Client: What is the target, and where does the binder sit on it?

Consultant: It is a bacterial RelE/ParE family toxin from a type II toxin-antitoxin system. The site spans strands and loops rich in arginine and lysine, plus two aromatic residues on helical surface. Every structure and binding outcome we discuss is computed, not measured.

Client: The target sequence is MSYTLKFAPQTKKDLKKLPVYIQKFILNSLKEFANNFSNEYEAELIKTGKIKKLKGEWEGFYRLRLRTYRVIYQKNANELVILIIRISHRKNIYL

The starting binder, an 82-residue minibinder, is QKKKKKEINYNYDKPLTKEEIKKVLEKVAENLEKLGLKEDALAIKEEIEAMNKPEYENHPFEFTAEKDGVVISVTFPKAEQQ

Structure prediction before any mutation:
Amino acid sequence: MSYTLKFAPQTKKDLKKLPVYIQKFILNSLKEFANNFSNEYEAELIKTGKIKKLKGEWEGFYRLRLRTYRVIYQKNANELVILIIRISHRKNIYL
Amino acid sequence: QKKKKKEINYNYDKPLTKEEIKKVLEKVAENLEKLGLKEDALAIKEEIEAMNKPEYENHPFEFTAEKDGVVISVTFPKAEQQ
């Protein structure tokens, strides 16, 4: 079973600020991420530094690195949903 | 008024070849590692790897990182056609 990918309203705004070629890259990467998602897959990516479990005010959220972009997500294992919360660039042009 | 920052700039106005960009990005990743910014260095290495793929779409690039008063700044226009 694969996880369903869902996007928060702010994430749609985050994506629209980016060039189309970057939007394609991010969306394709997130589709592959959700299709491969499992607790074991996530744990492996945490081990390699591709995913970081967030702390403090972001407790319960995770950060996925896609080249120089960062994606914050939550997961719901009961409903098999990956909810994408925010997308940002390492250079903080949009903040 | 006086905030001392050391700047390491890789800002280009003219297009470079794809191979030239990869060489500069390799240097950027090296400098990021020296600063202890290993995740940023990996991100740059992934950018280089993406450039090697046939589906890579040529585009402008920018990146910035800062640590311990050192700022690394990178800007490229679209790569030159070979």
């Amino acid at each position: 079973m694969s996880y369903t990918l869902k996007f928060a309203p702010q994430t749609k705004k985050d994506l629209k600020k980016l060039p189309v070629y970057i939007q394609k890259f991010i969306l394709n990467s997130l589709k592959e991420f959700a299709n491969n998602f499992s607790n074991e897959y996530e744990a492996e990516l945490i081990k390699t530094g591709k995913i970081k479990k967030l702390k403090g005010e972001w407790e319960g959220f995770y950060r996925l690195r896609l080249r120089t972009y960062r994606v914050i997500y939550q997961k719901n294992a009961n409903e098999l949903v990956i909810l994408i919360i925010r997308i940002s660039h390492r250079k903080n042009i949009y903040l | 008024q006086k905030k001392k920052k050391k700047e390491i700039n890789y800002n280009y106005d003219k297009p470079l070849t794809k191979e030239e960009i990869k060489k500069v990005l390799e240097k950027v990743a090296e400098n990021l590692e020296k600063l202890g910014l290993k995740e940023d260095a990996l991100a740059i290495k992934e950018e280089i790897e993406a450039m090697n793929k046939p589906e890579y779409e040529n585009h402008p690039f920018e990146f910035t990182a800062e640590k311990d008063g050192v700022v690394i700044s990178v800007t490229f226009p679209k790569a030159e056609q070979q």

Consultant: The site comprises target Tyr21, Phe25, Lys50, Arg63, Arg65, Leu66, Arg67, Thr68, Arg70, Arg90 and Lys91. Each step is compared with the parent sequence, the best design so far. Substitutions are always in the binder, and the contact partners we name belong to the target.

Client: We begin with Glu47 to Val and Ala50 to Glu in the second helix, Glu57 to Lys in a loop, and Phe63 to Thr in the second strand. Glu47 forms a salt bridge with target Arg67, Ala50 rests against Arg67, Glu57 against Tyr21, and Phe63 against Thr68 and Arg90. Is this expected to enhance or reduce affinity?

Consultant: It is expected to reduce it sharply, with no reliable pose. Losing both a salt bridge and an aromatic ring may be responsible.

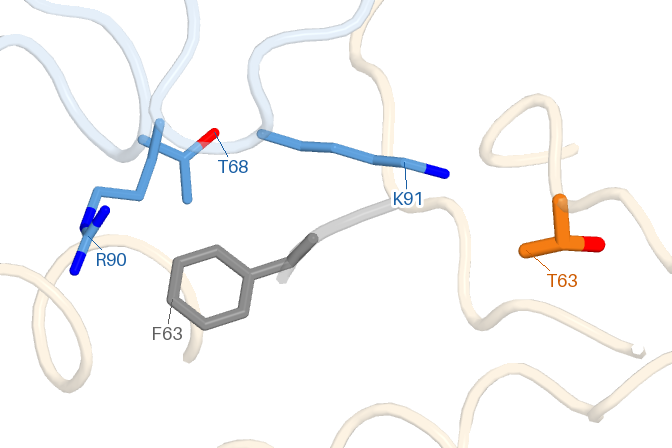
Phe63 to Thr overlaid on the parent's pose near target Thr68, Arg90 and Lys91, with the old side chain gray, the new one orange and target residues blue. These views use one predicted model apiece and draw its polar contacts as dashes; the description keeps to bonds found in a majority of the models.

Client: Next come Asp40 to Trp, Ala50 to Tyr, Pro60 to Met and Glu62 to Gln. Helical Asp40 pairs with target Arg70 and Arg90, Ala50 meets Arg67, loop Pro60 has no stable partner, and strand Glu62 grazes His89, Lys91 and Ile93. Is affinity likely gained or lost?

Consultant: Likely lost, heavily; the complex becomes uncertain. Tryptophan puts uncharged bulk between two arginines, which probably hurts.

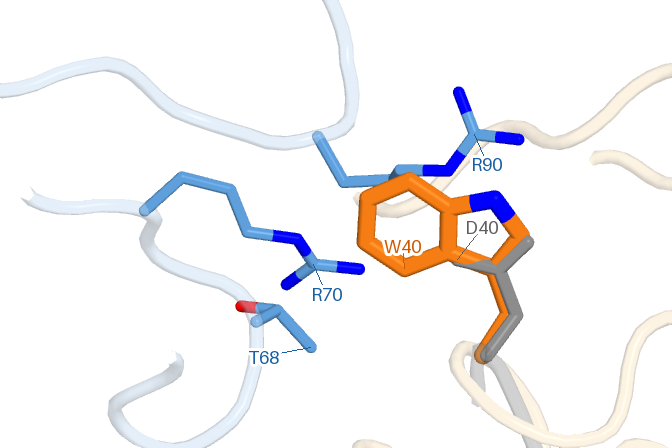
Asp40 to Trp overlaid on the parent's pose near target Thr68, Arg70 and Arg90.

Client: Take Ala43 to Val, Glu57 to Ile and Glu62 to Met. Helical Ala43 lies against target Thr68, Glu57 against Tyr21, and Glu62 brushes Lys91 and its neighbours. How does this stack up against the parent sequence?

Consultant: Far behind in predicted binding, without a convincing pose. These modest contacts don't explain it, though shedding two acids may weaken attraction to a basic site.

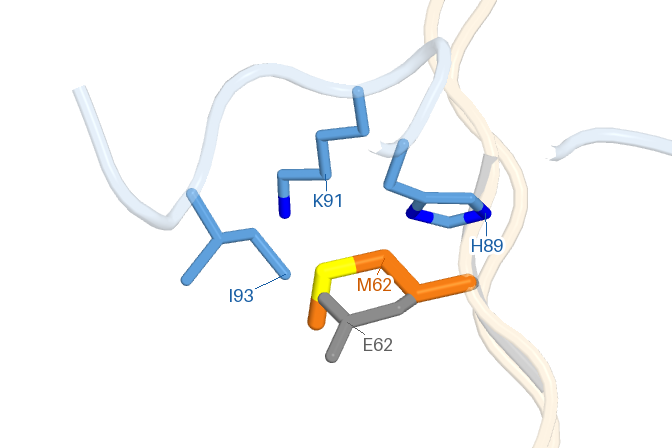
Glu62 to Met overlaid on the parent's pose near target His89, Lys91 and Ile93.

Client: Now Ile44 to Thr, Glu46 to Phe, Tyr56 to Trp and Glu66 to Asp. Helical Glu46 bridges target Lys50 and Arg65, and lies against Arg67, hydrogen bonding to its backbone. The others skim Thr68, Arg67 and Arg90, respectively. True or false: binding strengthens.

Consultant: False; predicted binding is far weaker, and the placement unreliable. Phenylalanine can make none of Glu46's polar bonds, so it is my main suspect.

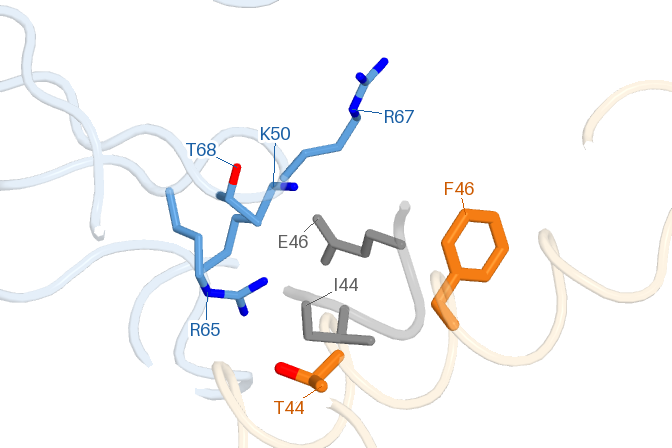
Glu46 to Phe and Ile44 to Thr overlaid on the parent's pose near target Lys50, Arg65, Arg67 and Thr68.

Client: Consider Ala50 to Phe and Glu55 to Asp. Ala50 touches target Arg67, while loop Glu55 has no lasting contact. Does the binder attach better?

Consultant: Yes, it is predicted to, and this becomes the parent sequence. Phe50 contacts both target Phe25 and Arg67, while Asp55 stays unengaged. The pose shifts, and binder Glu57 leaves Tyr21. The ring plausibly fills space between an aromatic residue and an arginine that alanine could not span, though the substitutions are not separated.

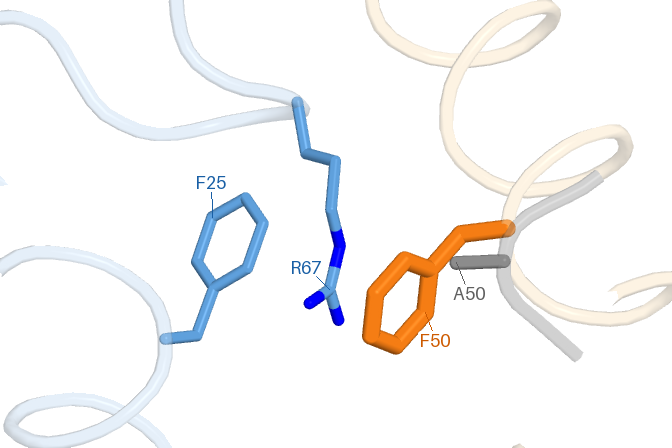
Ala50 to Phe beside target Phe25 and Arg67.

Client: Then Glu39 to Lys and Glu46 to Pro. Helical Glu39 now pairs with target Arg63 and Arg70, and Glu46 holds Lys50, Arg65 and Arg67. Affinity-enhancing or reducing?

Consultant: Expected to be strongly reducing, with no dependable pose. Lysine probably repels the arginines, while proline removes a carboxylate and may distort the helix.

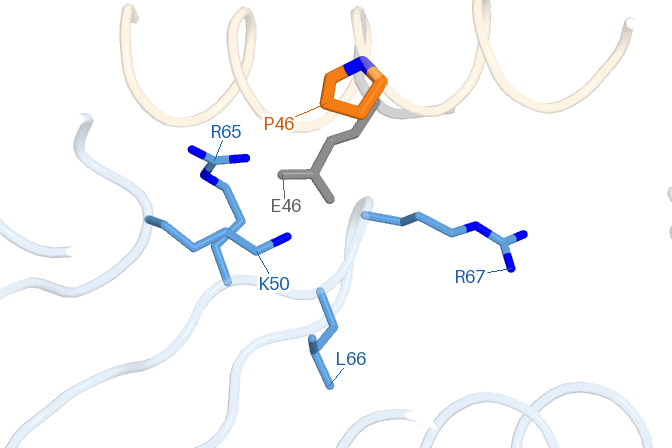
Glu46 to Pro overlaid on the parent's pose near target Lys50, Arg65, Leu66 and Arg67.

Client: Assess Phe50 to His, Phe63 to Tyr, Thr64 to Met and Ala65 to Trp. Phe50 lies against target Phe25 and Arg67, and Phe63 against Thr68. Along the strand, Thr64 grazes Lys91 and Ala65 has no regular partner. Gain or loss?

Consultant: Likely a large loss of affinity, leaving the pose unsettled. Both phenylalanines become more polar, which may spoil their packing, and the added strand bulk could also interfere.

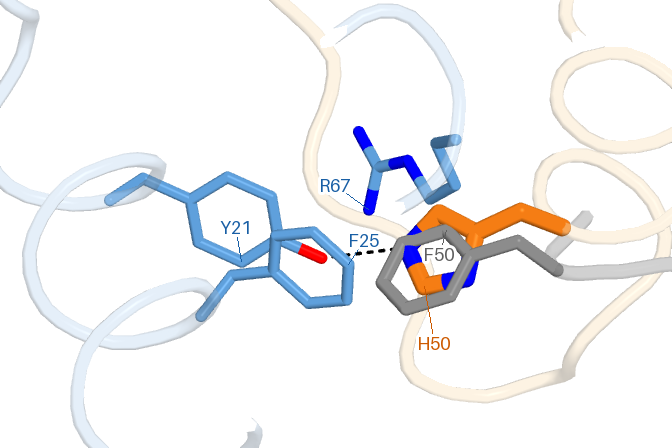
Phe50 to His near target Tyr21, Phe25 and Arg67.

Client: Next are Asp40 to Pro, Ala43 to Asp, Pro54 to Glu and Asn58 to Gly. Asp40 bridges target Arg70 and Arg90, Ala43 touches Thr68, and the two loop residues have no stable contacts. How does this compare with the parent sequence?

Consultant: Ahead in predicted binding, so all four carry forward. Pro40 only rests against Arg90, but Asp43 forms salt bridges with Arg65 and Arg70 and touches Arg67 and Thr68. Binder Glu39 gains contact with Arg65, and Pro60 and Thr64 gain backbone hydrogen bonds to Tyr21 and Arg90, respectively. Binder His59 loses a hydrogen bond to Arg67. A short acid amid the arginines may outweigh the lost bridges, although no substitution is isolated.

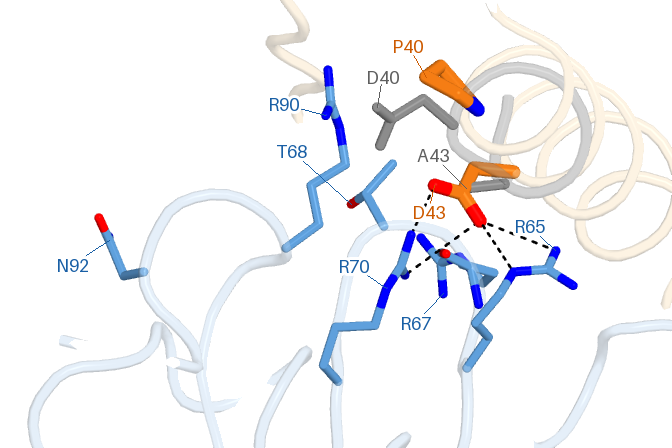
Ala43 to Asp and Asp40 to Pro among target Arg65, Arg67, Thr68, Arg70, Arg90 and Asn92.

Client: Try Glu47 to Lys, Phe61 to Trp and Phe63 to Tyr. Glu47 pairs with target Arg67, both strand rings touch Thr68, and Phe63 also meets Arg90. True or false: binding improves.

Consultant: False; modelled binding falls steeply, with no trustworthy pose. Lysine likely repels Arg67, and the larger rings may crowd Thr68.

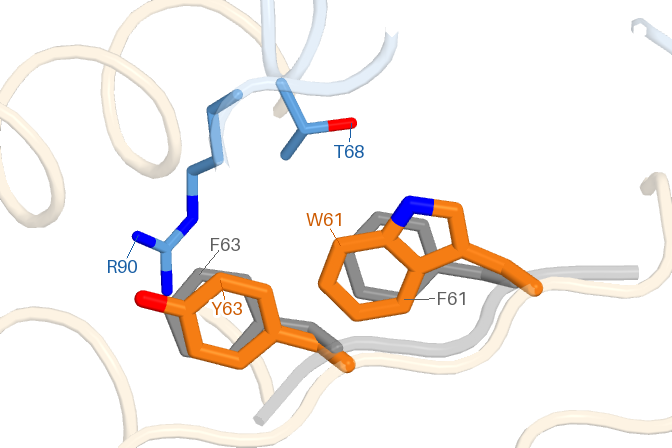
Phe63 to Tyr and Phe61 to Trp overlaid on the parent's pose near target Thr68 and Arg90.

Client: Now Tyr10 to Phe, Phe50 to Gly, Thr64 to Ile and Gly69 to Asp. Phe50 contacts target Phe25 and Arg67, and Thr64 has its backbone bond to Arg90. Tyr10, in the first strand, and loop Gly69 lack steady partners. Does it attach better?

Consultant: No, it is predicted to attach far less well, in no clear position. Glycine erases the ring's contacts and may loosen the helix.

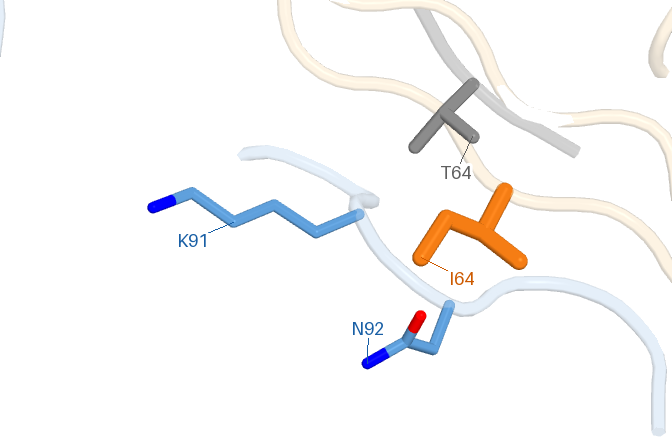
Thr64 to Ile near target Lys91 and Asn92.

Client: What about Leu42 to Lys, Phe50 to His, Phe63 to Lys and Ala65 to Asn? Helical Leu42 brushes target Arg65, and Ala65 brushes Arg90. Phe50 meets Phe25 and Arg67, and Phe63 meets Thr68 and Arg90. Enhancing or reducing?

Consultant: Expected to reduce affinity greatly; no credible pose emerges. Two added positive charges near arginines and two lost phenylalanines could all contribute.

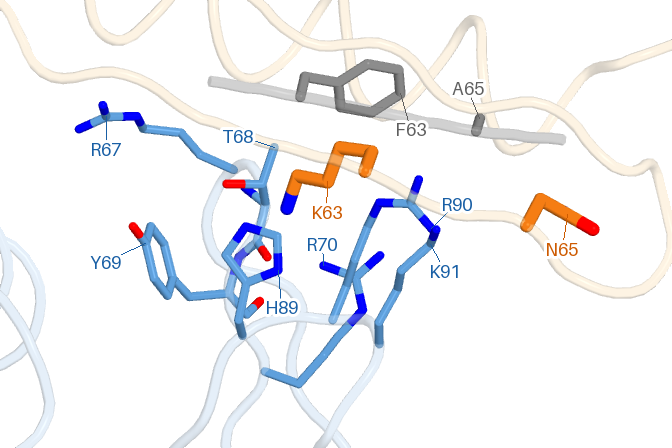
Phe63 to Lys and Ala65 to Asn overlaid on the parent's pose near target Arg67, Thr68, Arg70, Arg90 and Lys91.

Client: Assess Asp43 to Val, Glu46 to His, Glu47 to Asp and Pro60 to Glu. Asp43 bridges target Arg65 and Arg70, Glu46 bridges Lys50 and Arg65, Glu47 pairs with Arg67, and Pro60 has a backbone bond to Tyr21. Gain or loss?

Consultant: Likely a severe loss of affinity, with the docking uncertain. Removing two central acids and shortening a third probably dismantles the helix's charge pairing.

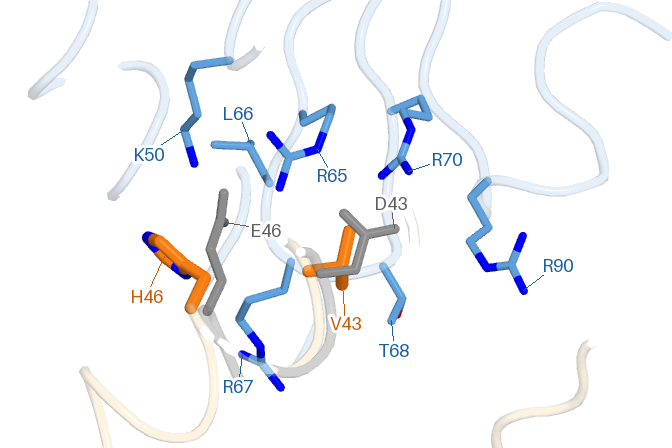
Asp43 to Val and Glu46 to His overlaid on the parent's pose near target Lys50, Arg65, Arg67 and Arg70.

Client: Then Glu46 to Tyr, Phe50 to Leu, Phe61 to Arg and Phe63 to Trp. Glu46 holds target Lys50, Arg65 and Arg67, while the rings cover Phe25, Arg67, Thr68 and Arg90. Where does this stand against the parent sequence?

Consultant: Far behind on predicted binding, with no firm pose. An acid disappears, a positive charge arrives and all three packing residues change shape, so several causes are plausible.

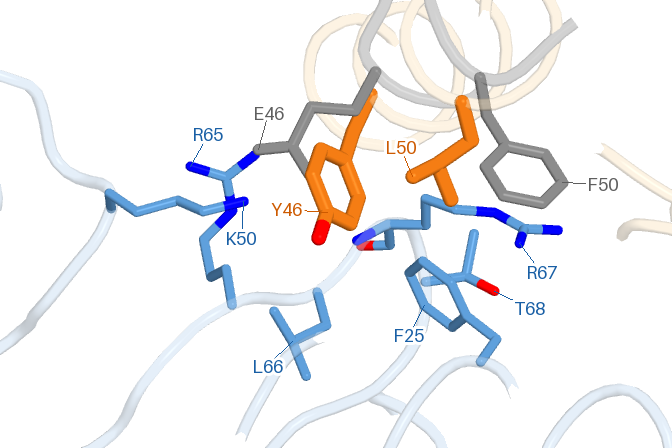
Glu46 to Tyr and Phe50 to Leu overlaid on the parent's pose near target Phe25, Lys50, Arg65 and Arg67.

Client: Take Glu46 to Asp and His59 to Tyr. Glu46 reaches target Lys50, Arg65 and the Arg67 backbone, and loop His59 leans on Tyr21. True or false: binding strengthens.

Consultant: False; computed binding is much weaker, and the pose doubtful. Aspartate keeps the charge but is one carbon shorter, so reach may matter. The tyrosine could also be responsible.

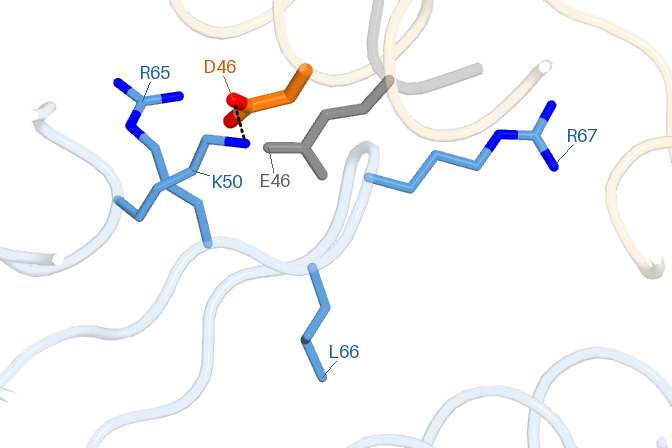
Glu46 to Asp beside target Lys50, Arg65, Leu66 and Arg67.

Client: Next come Asp43 to Glu, Glu46 to Leu, Phe50 to Gln and His59 to Trp. The acids share target Arg65 and also bridge Arg70 and Lys50, respectively. Phe50 touches Phe25 and Arg67, and His59 touches Tyr21. Does it attach better?

Consultant: No, far less well in the prediction, with no reliable placement. Leucine cannot form salt bridges and glutamine lacks a flat ring, so both polar and packing contacts probably suffer.

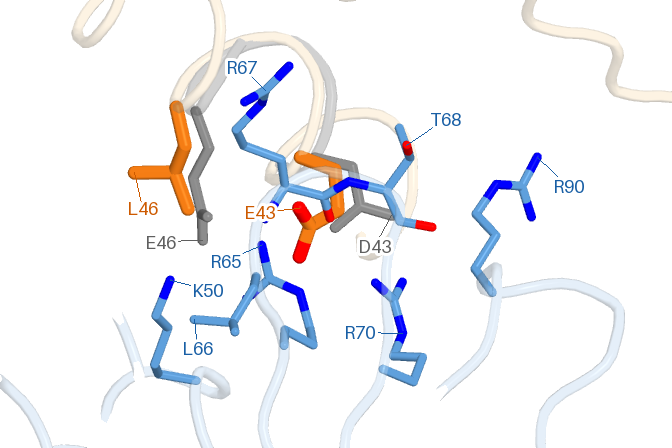
Asp43 to Glu and Glu46 to Leu overlaid on the parent's pose near target Lys50, Arg65, Arg67 and Arg70.

Client: Consider Pro40 to Asp, Leu42 to Glu and Ala65 to Ser. Pro40 rests against target Arg90, Leu42 grazes Arg65, and Ala65 grazes Arg90. Enhancing or reducing?

Consultant: Expected to enhance affinity, making this the parent sequence. Asp40 recovers its salt bridge to Arg90. Glu42 only brushes Arg65, and Ser65 brushes Arg90 and Lys91. The restored bridge and extra negative charge plausibly help, though the three share the credit.

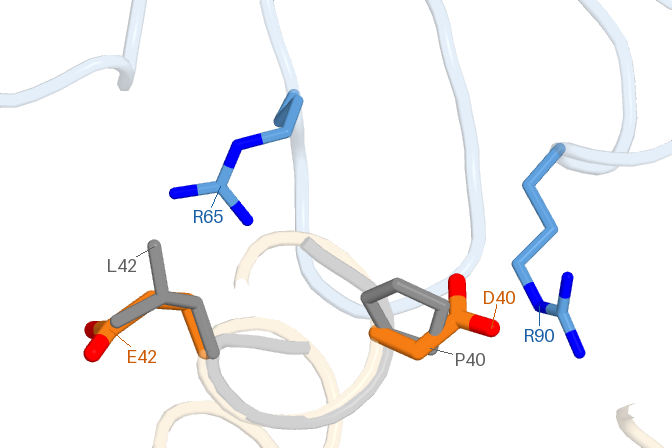
Pro40 to Asp and Leu42 to Glu near target Arg65 and Arg90.

Client: Assess Glu46 to Lys and Phe63 to His. Glu46 pairs with target Lys50 and Arg65, and Phe63 lies against Thr68 and Arg90. Gain or loss?

Consultant: Likely a major loss of affinity, without a well-defined pose. Reversing the charge probably turns attraction into repulsion, and histidine offers less nonpolar surface.

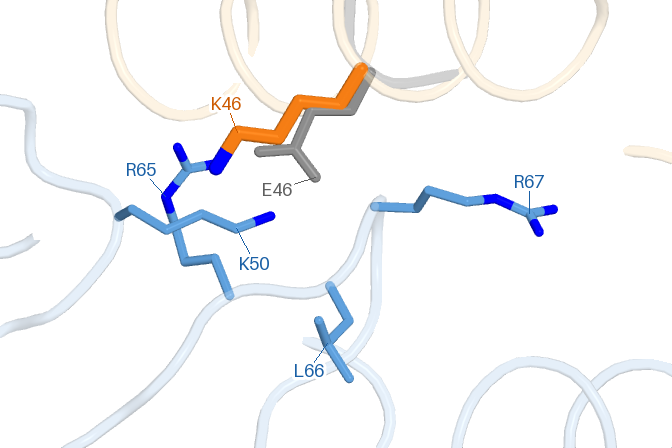
Glu46 to Lys overlaid on the parent's pose near target Lys50, Arg65, Leu66 and Arg67.

Client: Now Asp43 to Asn, Glu47 to Phe and Ser65 to Thr. Asp43 bridges target Arg65 and Arg70, Glu47 pairs with Arg67, and Ser65 skims Arg90 and Lys91. How does this stack up?

Consultant: Far behind the parent sequence in modelled binding, with the complex unresolved. Asparagine keeps aspartate's shape without its charge, and phenylalanine removes another acid, so lost salt bridges seem the likely cause.

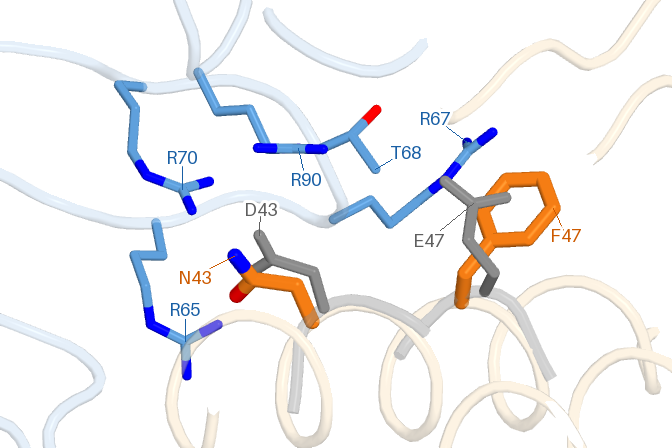
Asp43 to Asn and Glu47 to Phe overlaid on the parent's pose near target Arg65, Arg67 and Arg70.

Client: Take Asp43 to Glu and Thr64 to Val. Asp43 sits among target Arg65, Arg67, Thr68 and Arg70, and Thr64 has backbone hydrogen bonds with Arg90 and Lys91. True or false: binding improves.

Consultant: False; predicted binding drops sharply, and no pose is convincing. Valine could in principle keep backbone bonds, so glutamate may be too long for this spot. Losing threonine's hydroxyl cannot be ruled out.

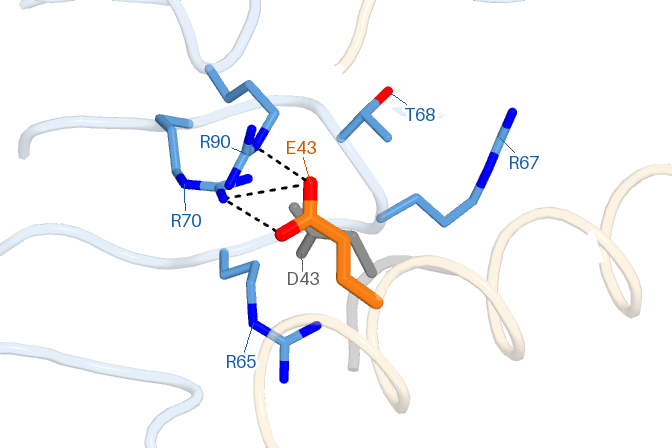
Asp43 to Glu among target Arg65, Arg67, Thr68, Arg70 and Arg90.

Client: Which design is best overall?

Consultant: The one from the step introducing Asp40, Glu42 and Ser65. It also carries Asp43, Phe50, Glu54, Asp55 and Gly58. Its predicted binding far exceeds the start's, and its interface is confidently modelled.

Its sequence is QKKKKKEINYNYDKPLTKEEIKKVLEKVAENLEKLGLKEDAEDIKEEIEFMNKEDYEGHPFEFTSEKDGVVISVTFPKAEQQ

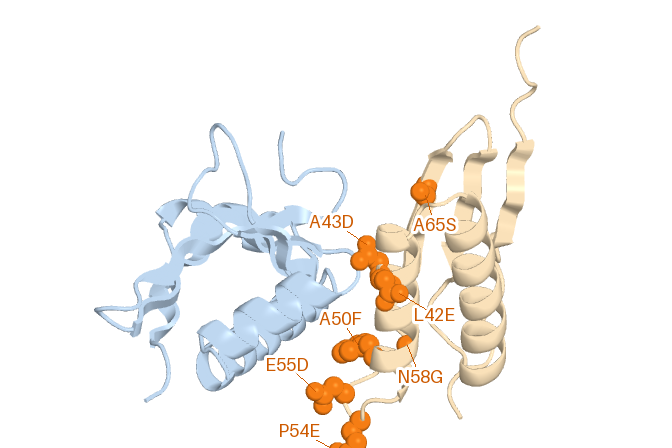
The final complex, with the target pale blue, the binder pale orange and side chains differing from the start as orange spheres.

Client: What does this target want from a binder?

Consultant: The predictions favor an acidic helix face. Binder Glu39 pairs with target Arg63 and Arg70, Asp40 with Arg90, Asp43 with Arg65 and Arg70, Glu46 with Lys50 and Arg65, and Glu47 with Arg67. Length appears to matter too, with aspartate preferred at binder position 43 and glutamate at 46.

They also favor binder Phe50 against target Phe25 and Arg67, and Phe61 and Phe63 against Thr68. Binder His59 and Pro60 engage Tyr21, while Thr64 makes backbone bonds with Arg90 and Lys91.

They disfavor positive charge facing this site, neutralizing the central acids, and replacing those phenylalanines, even with other rings. Because every step combines substitutions, each single-position preference remains an inference.